# Design review of a minibinder against an Enterobacterales fimbrial chaperone

The target was a fimbrial chaperone from Enterobacterales, or possibly one domain of it.

Target sequence: MTWHQEGALRIKAINPTPYYITYNKISVGQDKQLTPVEQSGMIAPFSSKIFSLKEKPILTNKVTWVVVNDYGGYQQGESTLE

Starting binder: SNLDKEEIDPFLDYAERRGLKQKAIKMHVKIAIQNSKLSKKEKEEVLKKLRKIYEENEGKPQSAFIKRVRELIRNV

Modelled complex:
Amino acid sequence: MTWHQEGALRIKAINPTPYYITYNKISVGQDKQLTPVEQSGMIAPFSSKIFSLKEKPILTNKVTWVVVNDYGGYQQGESTLE
Amino acid sequence: SNLDKEEIDPFLDYAERRGLKQKAIKMHVKIAIQNSKLSKKEKEEVLKKLRKIYEENEGKPQSAFIKRVRELIRNV
């Protein structure tokens, strides 16, 4: 998974894997400085998806997320926003 | 304005092929419904039906559960 700034209020996620990746939550930022996307969702294998923000995030190079794992539980993580 | 059926149908085919657990399938579909353009009331109604399908198919074959979920999605 790679994450890219696509304008002031849009980020793009690229799924290079053969797996569906479903995000329960996506936010730009880290810790207490999070700006959530308007609607998270699933990203098909070998696909990309653009997520929109309602407001400009604090300047950051991080995306914080929660995914659904193969067992139906949640896993939390952080990635670099490029 | 409706549930994104073009996204969920291929996911269900994938889930059957991969042998995902019914709980995992339910959670992926739940999030897709929550993130849809359905109204709040419509989301609540569809999610209630999804939970009932999950409960009714506990211990039954995955294919039976997927069939019921696919029918639900296509009739939204």

All structures, and all gains, losses and neutral effects described here, were computed estimates rather than measurements.

## R18N

R18N, in the binder's first helix, was computed to be neutral. Arginine had rested against target Y19 and formed a salt bridge with target D70, whereas the shorter asparagine made no lasting contact. Those interactions therefore seemed dispensable, although shifts elsewhere may have compensated. The starting design remained the current lead.

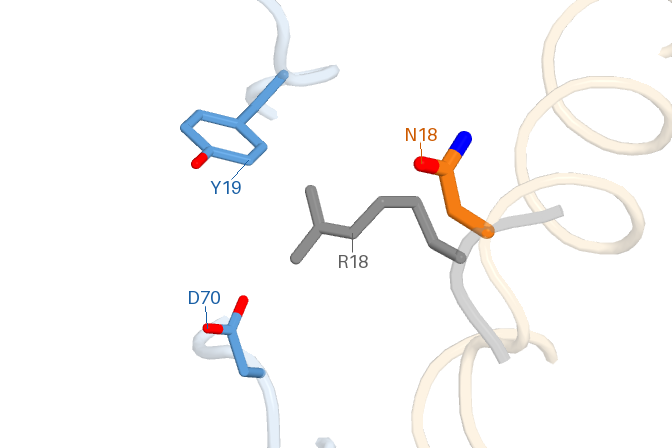
R18N beside target Y19 and D70, with the old side chain in gray, the new one in orange and target residues in blue. These views use one predicted model apiece and draw its polar contacts as dashes; the text counts only contacts that most of the models share.

## F11Y and A24P

Combining F11Y in helix 1 with A24P in helix 2 left predicted affinity about the same. Tyrosine lay against target Y20 and M42 as phenylalanine had, while position 24 moved its contact from target Y71 to neighboring D70. The added hydroxyl and the proline appeared tolerated together, but neither was kept.

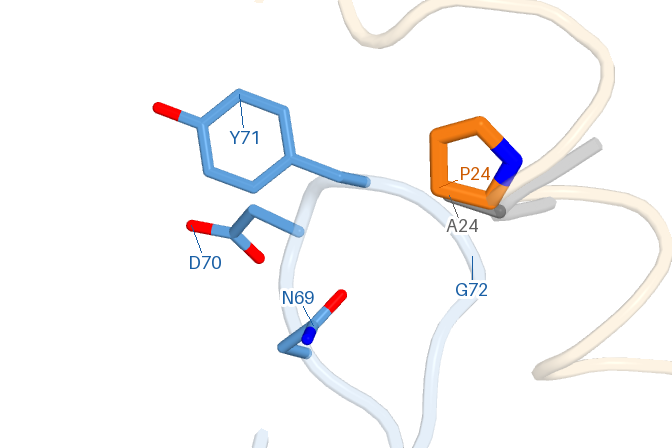
A24P near target N69, D70, Y71 and G72.

## F11M

F11M was expected to enhance affinity, and this mutant became the current lead. Methionine touched the same target residues, Y20 and M42, and binder M27 gained contact with target V68. A flexible hydrophobic side chain may have let the helices settle more closely, though the contacts at position 11 did not themselves explain the gain.

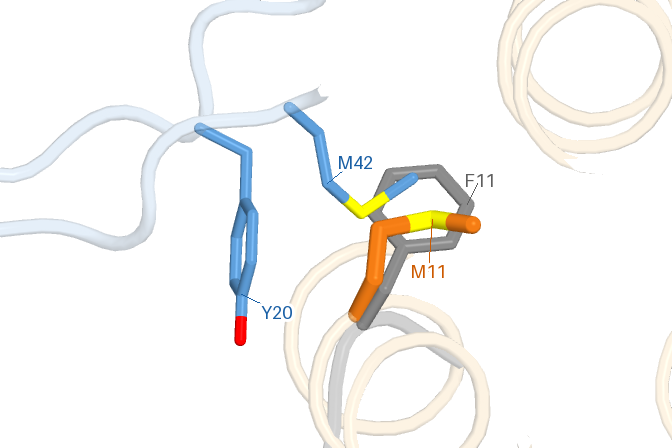
F11M with target Y20 and M42.

## A32E

The helix 2 replacement A32E had no appreciable effect on computed affinity and was set aside. Glutamate reached target M42, which alanine had only grazed, but binder I31 lost contact with target V68. The extra reach apparently brought no net benefit.

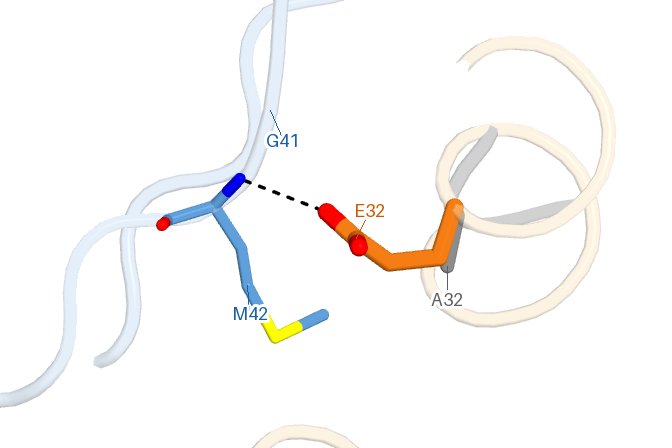
A32E beside target G41 and M42.

## E7V and Y14F

Together, E7V and Y14F in helix 1 were computed to be strongly unfavorable. Valine touched target Y20 and M42 but gave up the salt bridge to target K49, which paired with binder D4 instead. Phenylalanine stayed against target Y19 and Y20, yet lacked tyrosine's hydrogen bond to the Y20 backbone. Either polar loss could have contributed.

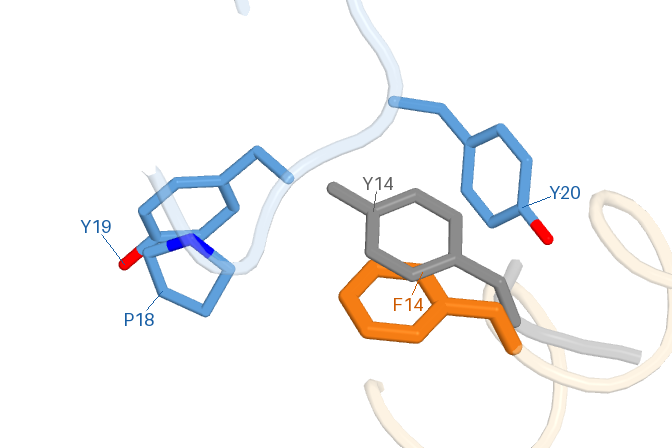
Y14F with target P18, Y19 and Y20.

## E7A

On its own, E7A was expected to reduce affinity. Alanine still touched target M42 but could not pair with target K49, and a new backbone hydrogen bond from binder M11 to target Y20 did not make up the difference. Removing the charge without supplying much hydrophobic surface was the likely cost.

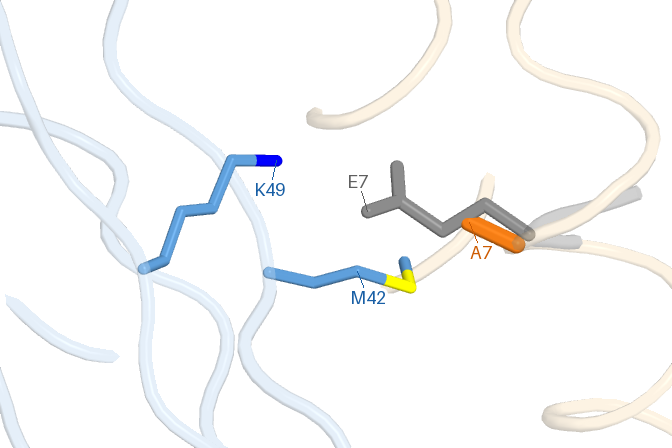
E7A near target M42 and K49.

## N2L, P10D and M11F

The mutant carrying N2L, P10D and M11F was computed to be favorable and became the current lead. Position 2, in the opening loop, made no stable target contact before or after, and position 10 in helix 1 still only brushed target Y20. The restored F11 met target Y20 and M42 as methionine had. Elsewhere, binder Y14 reached target P45 and binder K37 reached target Q39.

Removing a proline may have regularized the helix. Since methionine had earlier outperformed phenylalanine, the reversion could not be assumed to have helped.

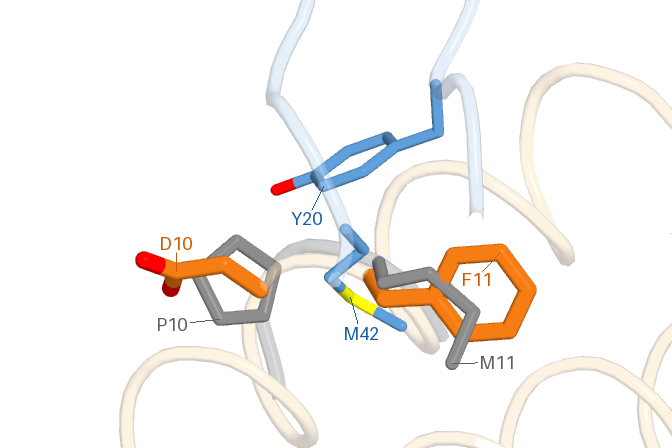
M11F and P10D beside target Y20 and M42.

## R18N, K30S and A32G

A reduction in affinity was expected from R18N, K30S and A32G together. Position 18 left target Y19, and positions 30 and 32 in helix 2 lost their faint contacts with target Y74 and M42. The earlier neutrality of R18N cast suspicion on the other replacements, particularly the helix-weakening glycine, but neither was tested alone.

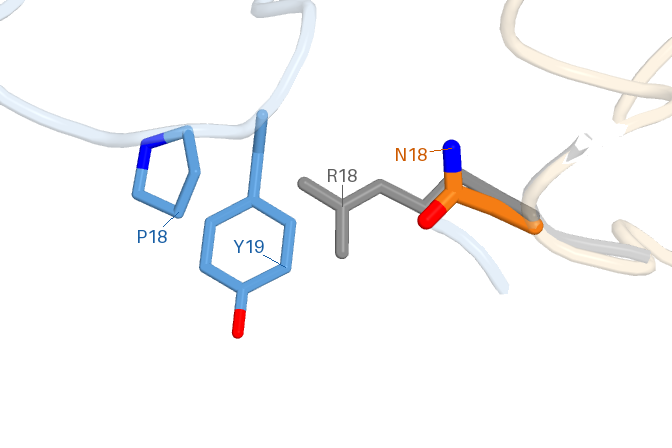
R18N with target P18 and Y19.

## E7L and Y14M

E7L with Y14M was computed to be unfavorable. Leucine exchanged the salt bridge to target K49 for a broader contact across target Y20, M42 and A44. Methionine at 14 still touched target Y20, but lost the hydrogen bond to its backbone and the contacts with target Y19 and P45. It apparently could not reproduce tyrosine's combination of ring and hydroxyl.

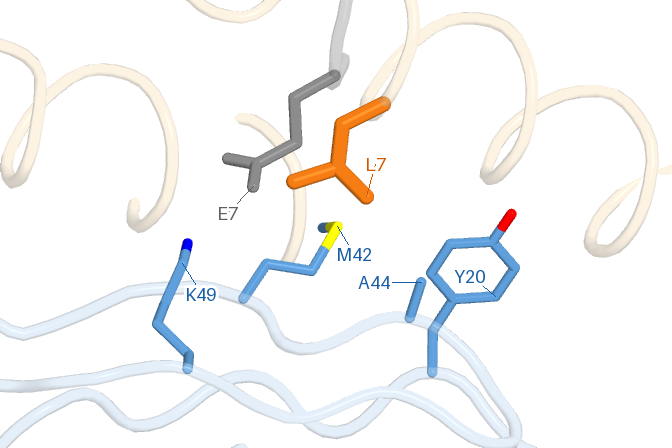
E7L among target Y20, M42, A44 and K49.

## E7L and M27N

Paired with M27N in helix 2, E7L was expected to enhance affinity, and both replacements entered the current lead. Leucine kept contact with target M42, without the bridge to K49. Where methionine had lain against target G72 and Y74, asparagine touched target V68 and hydrogen-bonded to the G72 backbone. Binder K30 also gained a hydrogen bond to target Y74.

A short amide plausibly suited the accessible backbone of this target strand. Neither replacement was isolated, but the result pointed to Y14M as the likelier liability in the preceding mutant.

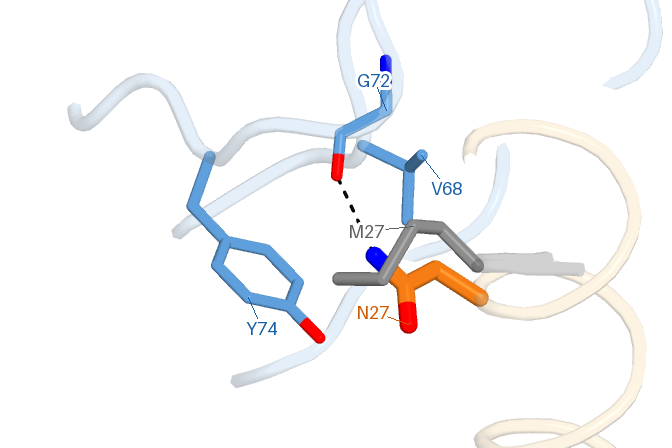
M27N with target V68, G72 and Y74.

## F11G, K23L and N27K

F11G, K23L and N27K were expected to reduce affinity sharply. In helix 2, leucine retained contact with target G72, and lysine at 27 preserved the G72 backbone bond while reaching target Y74. Helix 1 changed more: glycine scarcely met target Y20, binder positions 7 and 11 both left target M42, and binder Y14 lost its hydrogen bond. Removing the phenylalanine ring probably unseated this helix, although binder K30 also lost its bond to target Y74.

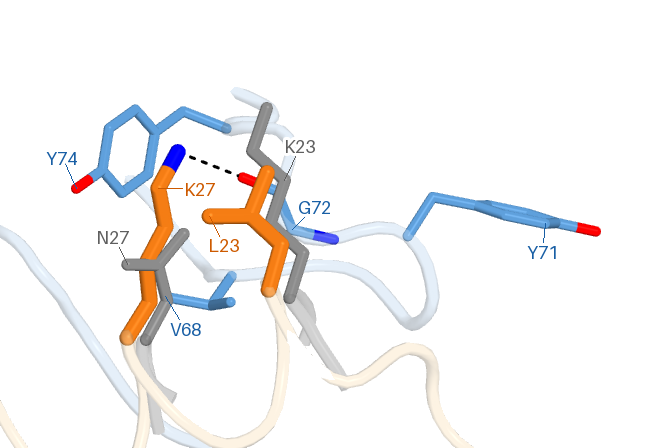
N27K and K23L near target V68, Y71, G72 and Y74.

## I31Y and A32Y

The helix 2 pair I31Y and A32Y was computed to be highly unfavorable. Isoleucine had fitted against target T22, Y23 and N24, whereas tyrosine lay across target N24, V68 and Y74 and hydrogen-bonded to the last. Binder Y32 reached target M42. Meanwhile, binder N27 left target V68 and binder K30 lost its hydrogen bond, suggesting that the bulky rings made contacts at their neighbors' expense.

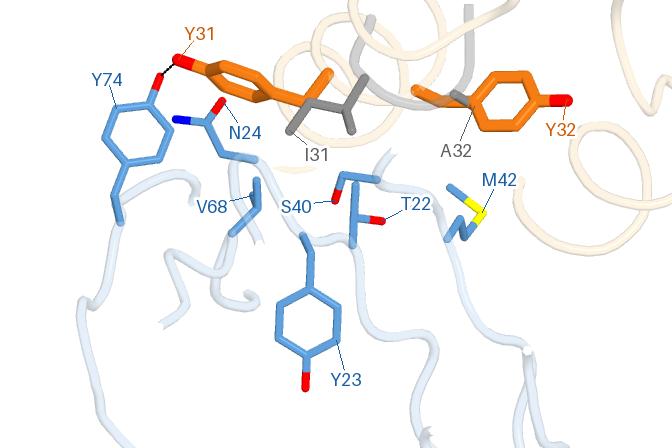
I31Y and A32Y with target T22, Y23, N24, M42, V68 and Y74.

## L7F, Y14L and A32Q

The combination of L7F, Y14L and A32Q was expected to reduce affinity. Phenylalanine extended from target M42 to Y20 and A44, and glutamine also settled against M42. Leucine at 14 kept contact with target Y20 but lost target Y19 and the backbone hydrogen bond. Added packing nearby did not appear to compensate for the missing tyrosine.

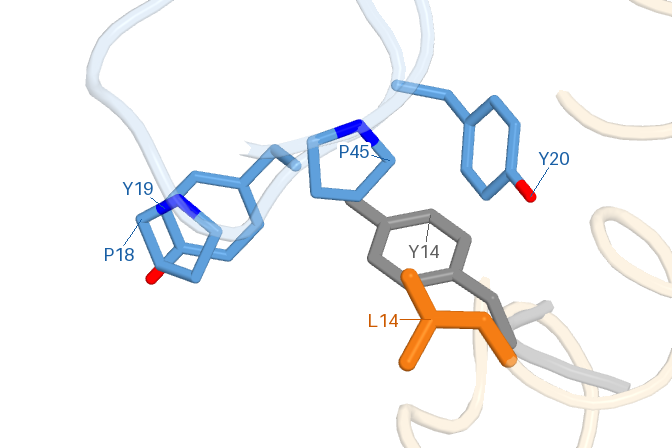
Y14L beside target P18, Y19, Y20 and P45.

## F11L, R18L and H28Q

F11L, R18L and H28Q were together computed to be strongly unfavorable. Leucine at 11 still met target Y20 and M42, and glutamine in helix 2 reproduced histidine's packing on target T22 and V68 and its hydrogen bond to T22. Position 18 left target Y19, and binder N35 lost a hydrogen bond to target S40. These modest changes did not explain so large a drop.

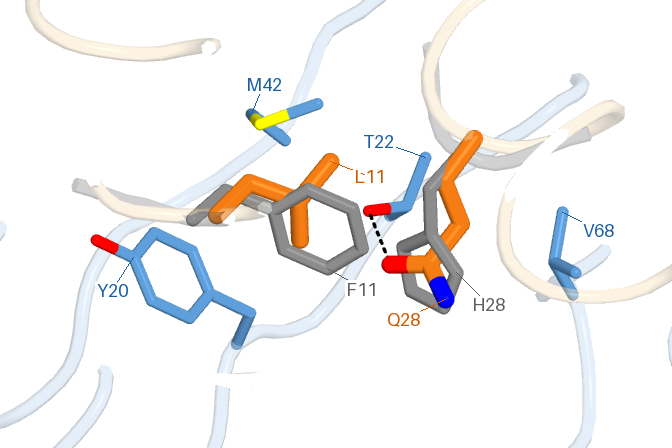
H28Q and F11L with target Y20, T22, M42 and V68.

## Y14H and N27Y

A large reduction in affinity was expected for Y14H with N27Y. Histidine stayed against target Y19 and Y20, and tyrosine lay on target V68 and G72, but the hydrogen bonds to the target backbone at Y20 and G72 both disappeared. So did the bond from binder K30 to target Y74. Ring contact seemed a poor substitute for well-placed polar groups.

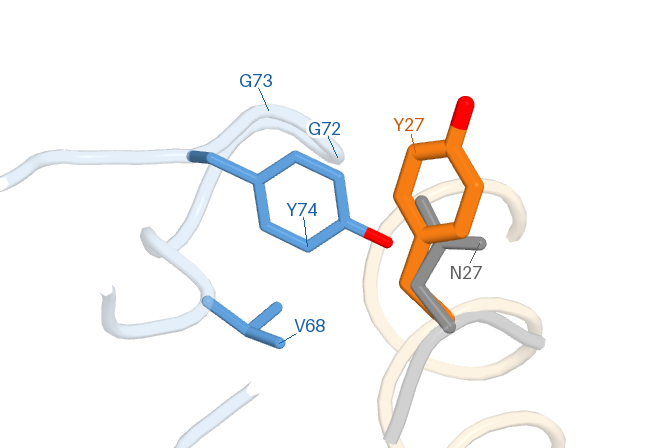
N27Y near target V68, G72, G73 and Y74.

## D10S, Y14H and R18S

The helix 1 replacements D10S, Y14H and R18S were computed to be unfavorable. Position 10 gained a hydrogen bond from its backbone to target Y20, but histidine lost tyrosine's bond to that residue, and neither position 14 nor 18 still reached target Y19. Shortening both side chains probably left that aromatic surface uncovered.

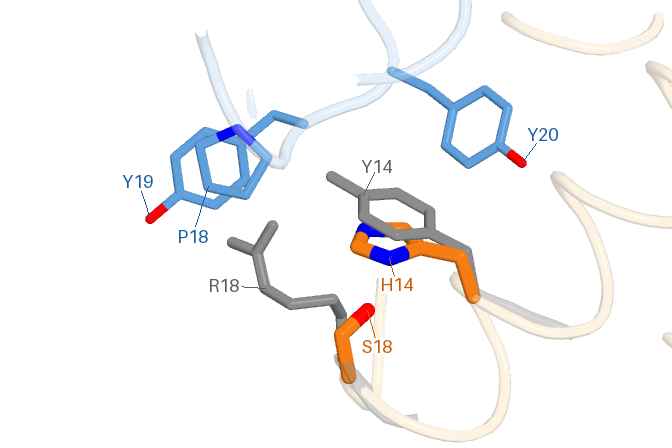
Y14H and R18S beside target P18, Y19 and Y20.

## N35S and K43S

N35S in helix 2, with K43S in helix 3, was expected to reduce affinity greatly. Asparagine had nestled against target Q39 and S40, hydrogen-bonding to both the backbone and side chain of S40, while serine only skimmed this stretch. The backbone bond from binder S36 to target Q39 vanished too, as did the hydrogen bonds of binder Y14 and K30. Because binder K43 had hardly touched the target, N35S was the more plausible cause.

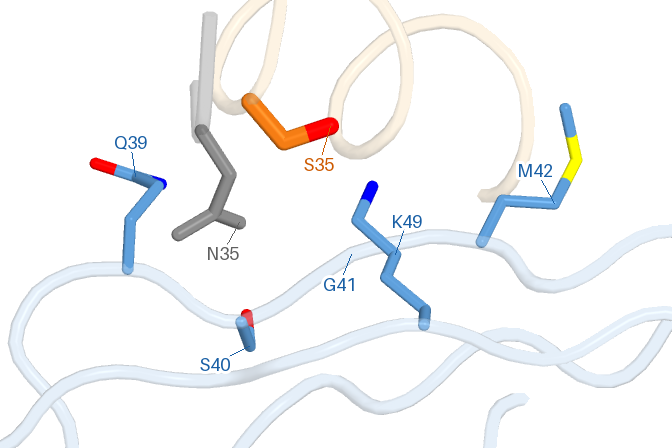
N35S with target Q39, S40, G41, M42 and K49.

## L7V, D10N and K30L

The mutant with L7V, D10N and K30L was computed to be unfavorable. Valine retained contact with target M42, and position 10 remained at the fringe of target Y20. Leucine at 30 could not replace lysine's hydrogen bond to target Y74 and made no persistent contact. That was the clearest loss, though the smaller valine, which suits helices less well, may also have contributed.

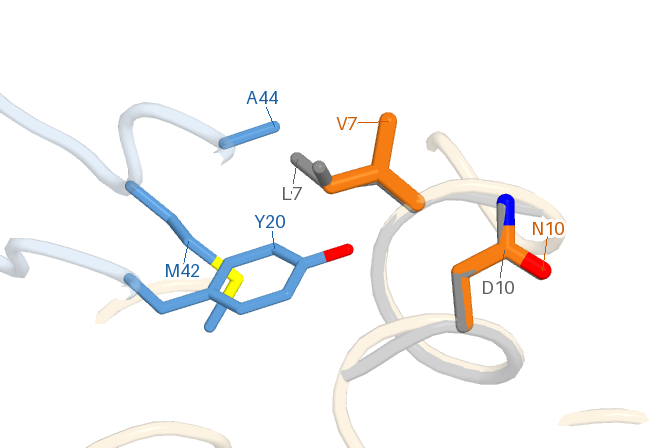
L7V and D10N near target Y20, M42 and A44.

## F11I, Y14F and H28Y

F11I, Y14F and H28Y were expected to reduce affinity severely. Isoleucine touched target M42 but no longer Y20. The new rings at 14 and 28 kept their packing partners while losing the hydrogen bonds to the target Y20 backbone and target T22, respectively. Binder N35 also loosened its hold on target S40. Preserving aromatic character was apparently insufficient.

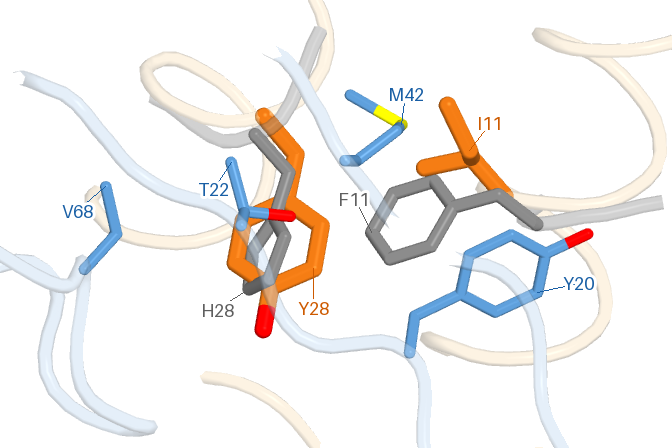
H28Y and F11I with target Y20, T22, M42 and V68.

## The resulting design and the target's preferences

The best design was the lead established by E7L and M27N. It differed from the start by N2L, E7L, P10D and M27N, was computed to be far more favorable, and had a confidently predicted interface.

Final binder: SLLDKELIDDFLDYAERRGLKQKAIKNHVKIAIQNSKLSKKEKEEVLKKLRKIYEENEGKPQSAFIKRVRELIRNV

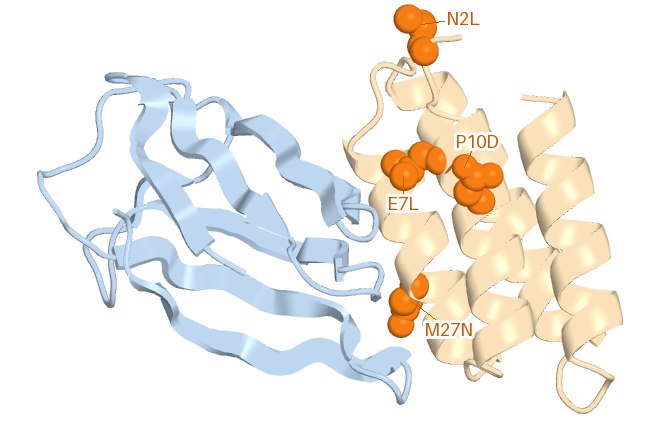
The whole final complex, with the target in pale blue, the binder in pale orange and side chains that differ from the start as orange spheres.

On binder helix 1, the predictions favored phenylalanine or methionine at 11 to cover target Y20 and M42, and tyrosine at 14 to meet target Y19 and hydrogen-bond to the Y20 backbone. Every mutant lacking that tyrosine fared worse, though each carried other replacements. Position 7 accommodated glutamate paired with target K49 or, alongside M27N, leucine against target M42. The salt bridge from binder R18 appeared optional.

On binder helix 2, they favored polar side chains with suitable reach: N27 to the target G72 backbone, H28 to target T22, K30 to target Y74 and N35 to target S40. Among these sat the compact, hydrophobic I31, against the target strand from T22 to N24.

The predictions disfavored alanine at binder position 7. On the less certain evidence of combined replacements, they also argued against glycine at 11 or 32, serine at 35, paired tyrosines at 31 and 32, and trading hydrogen bonds for extra bulk.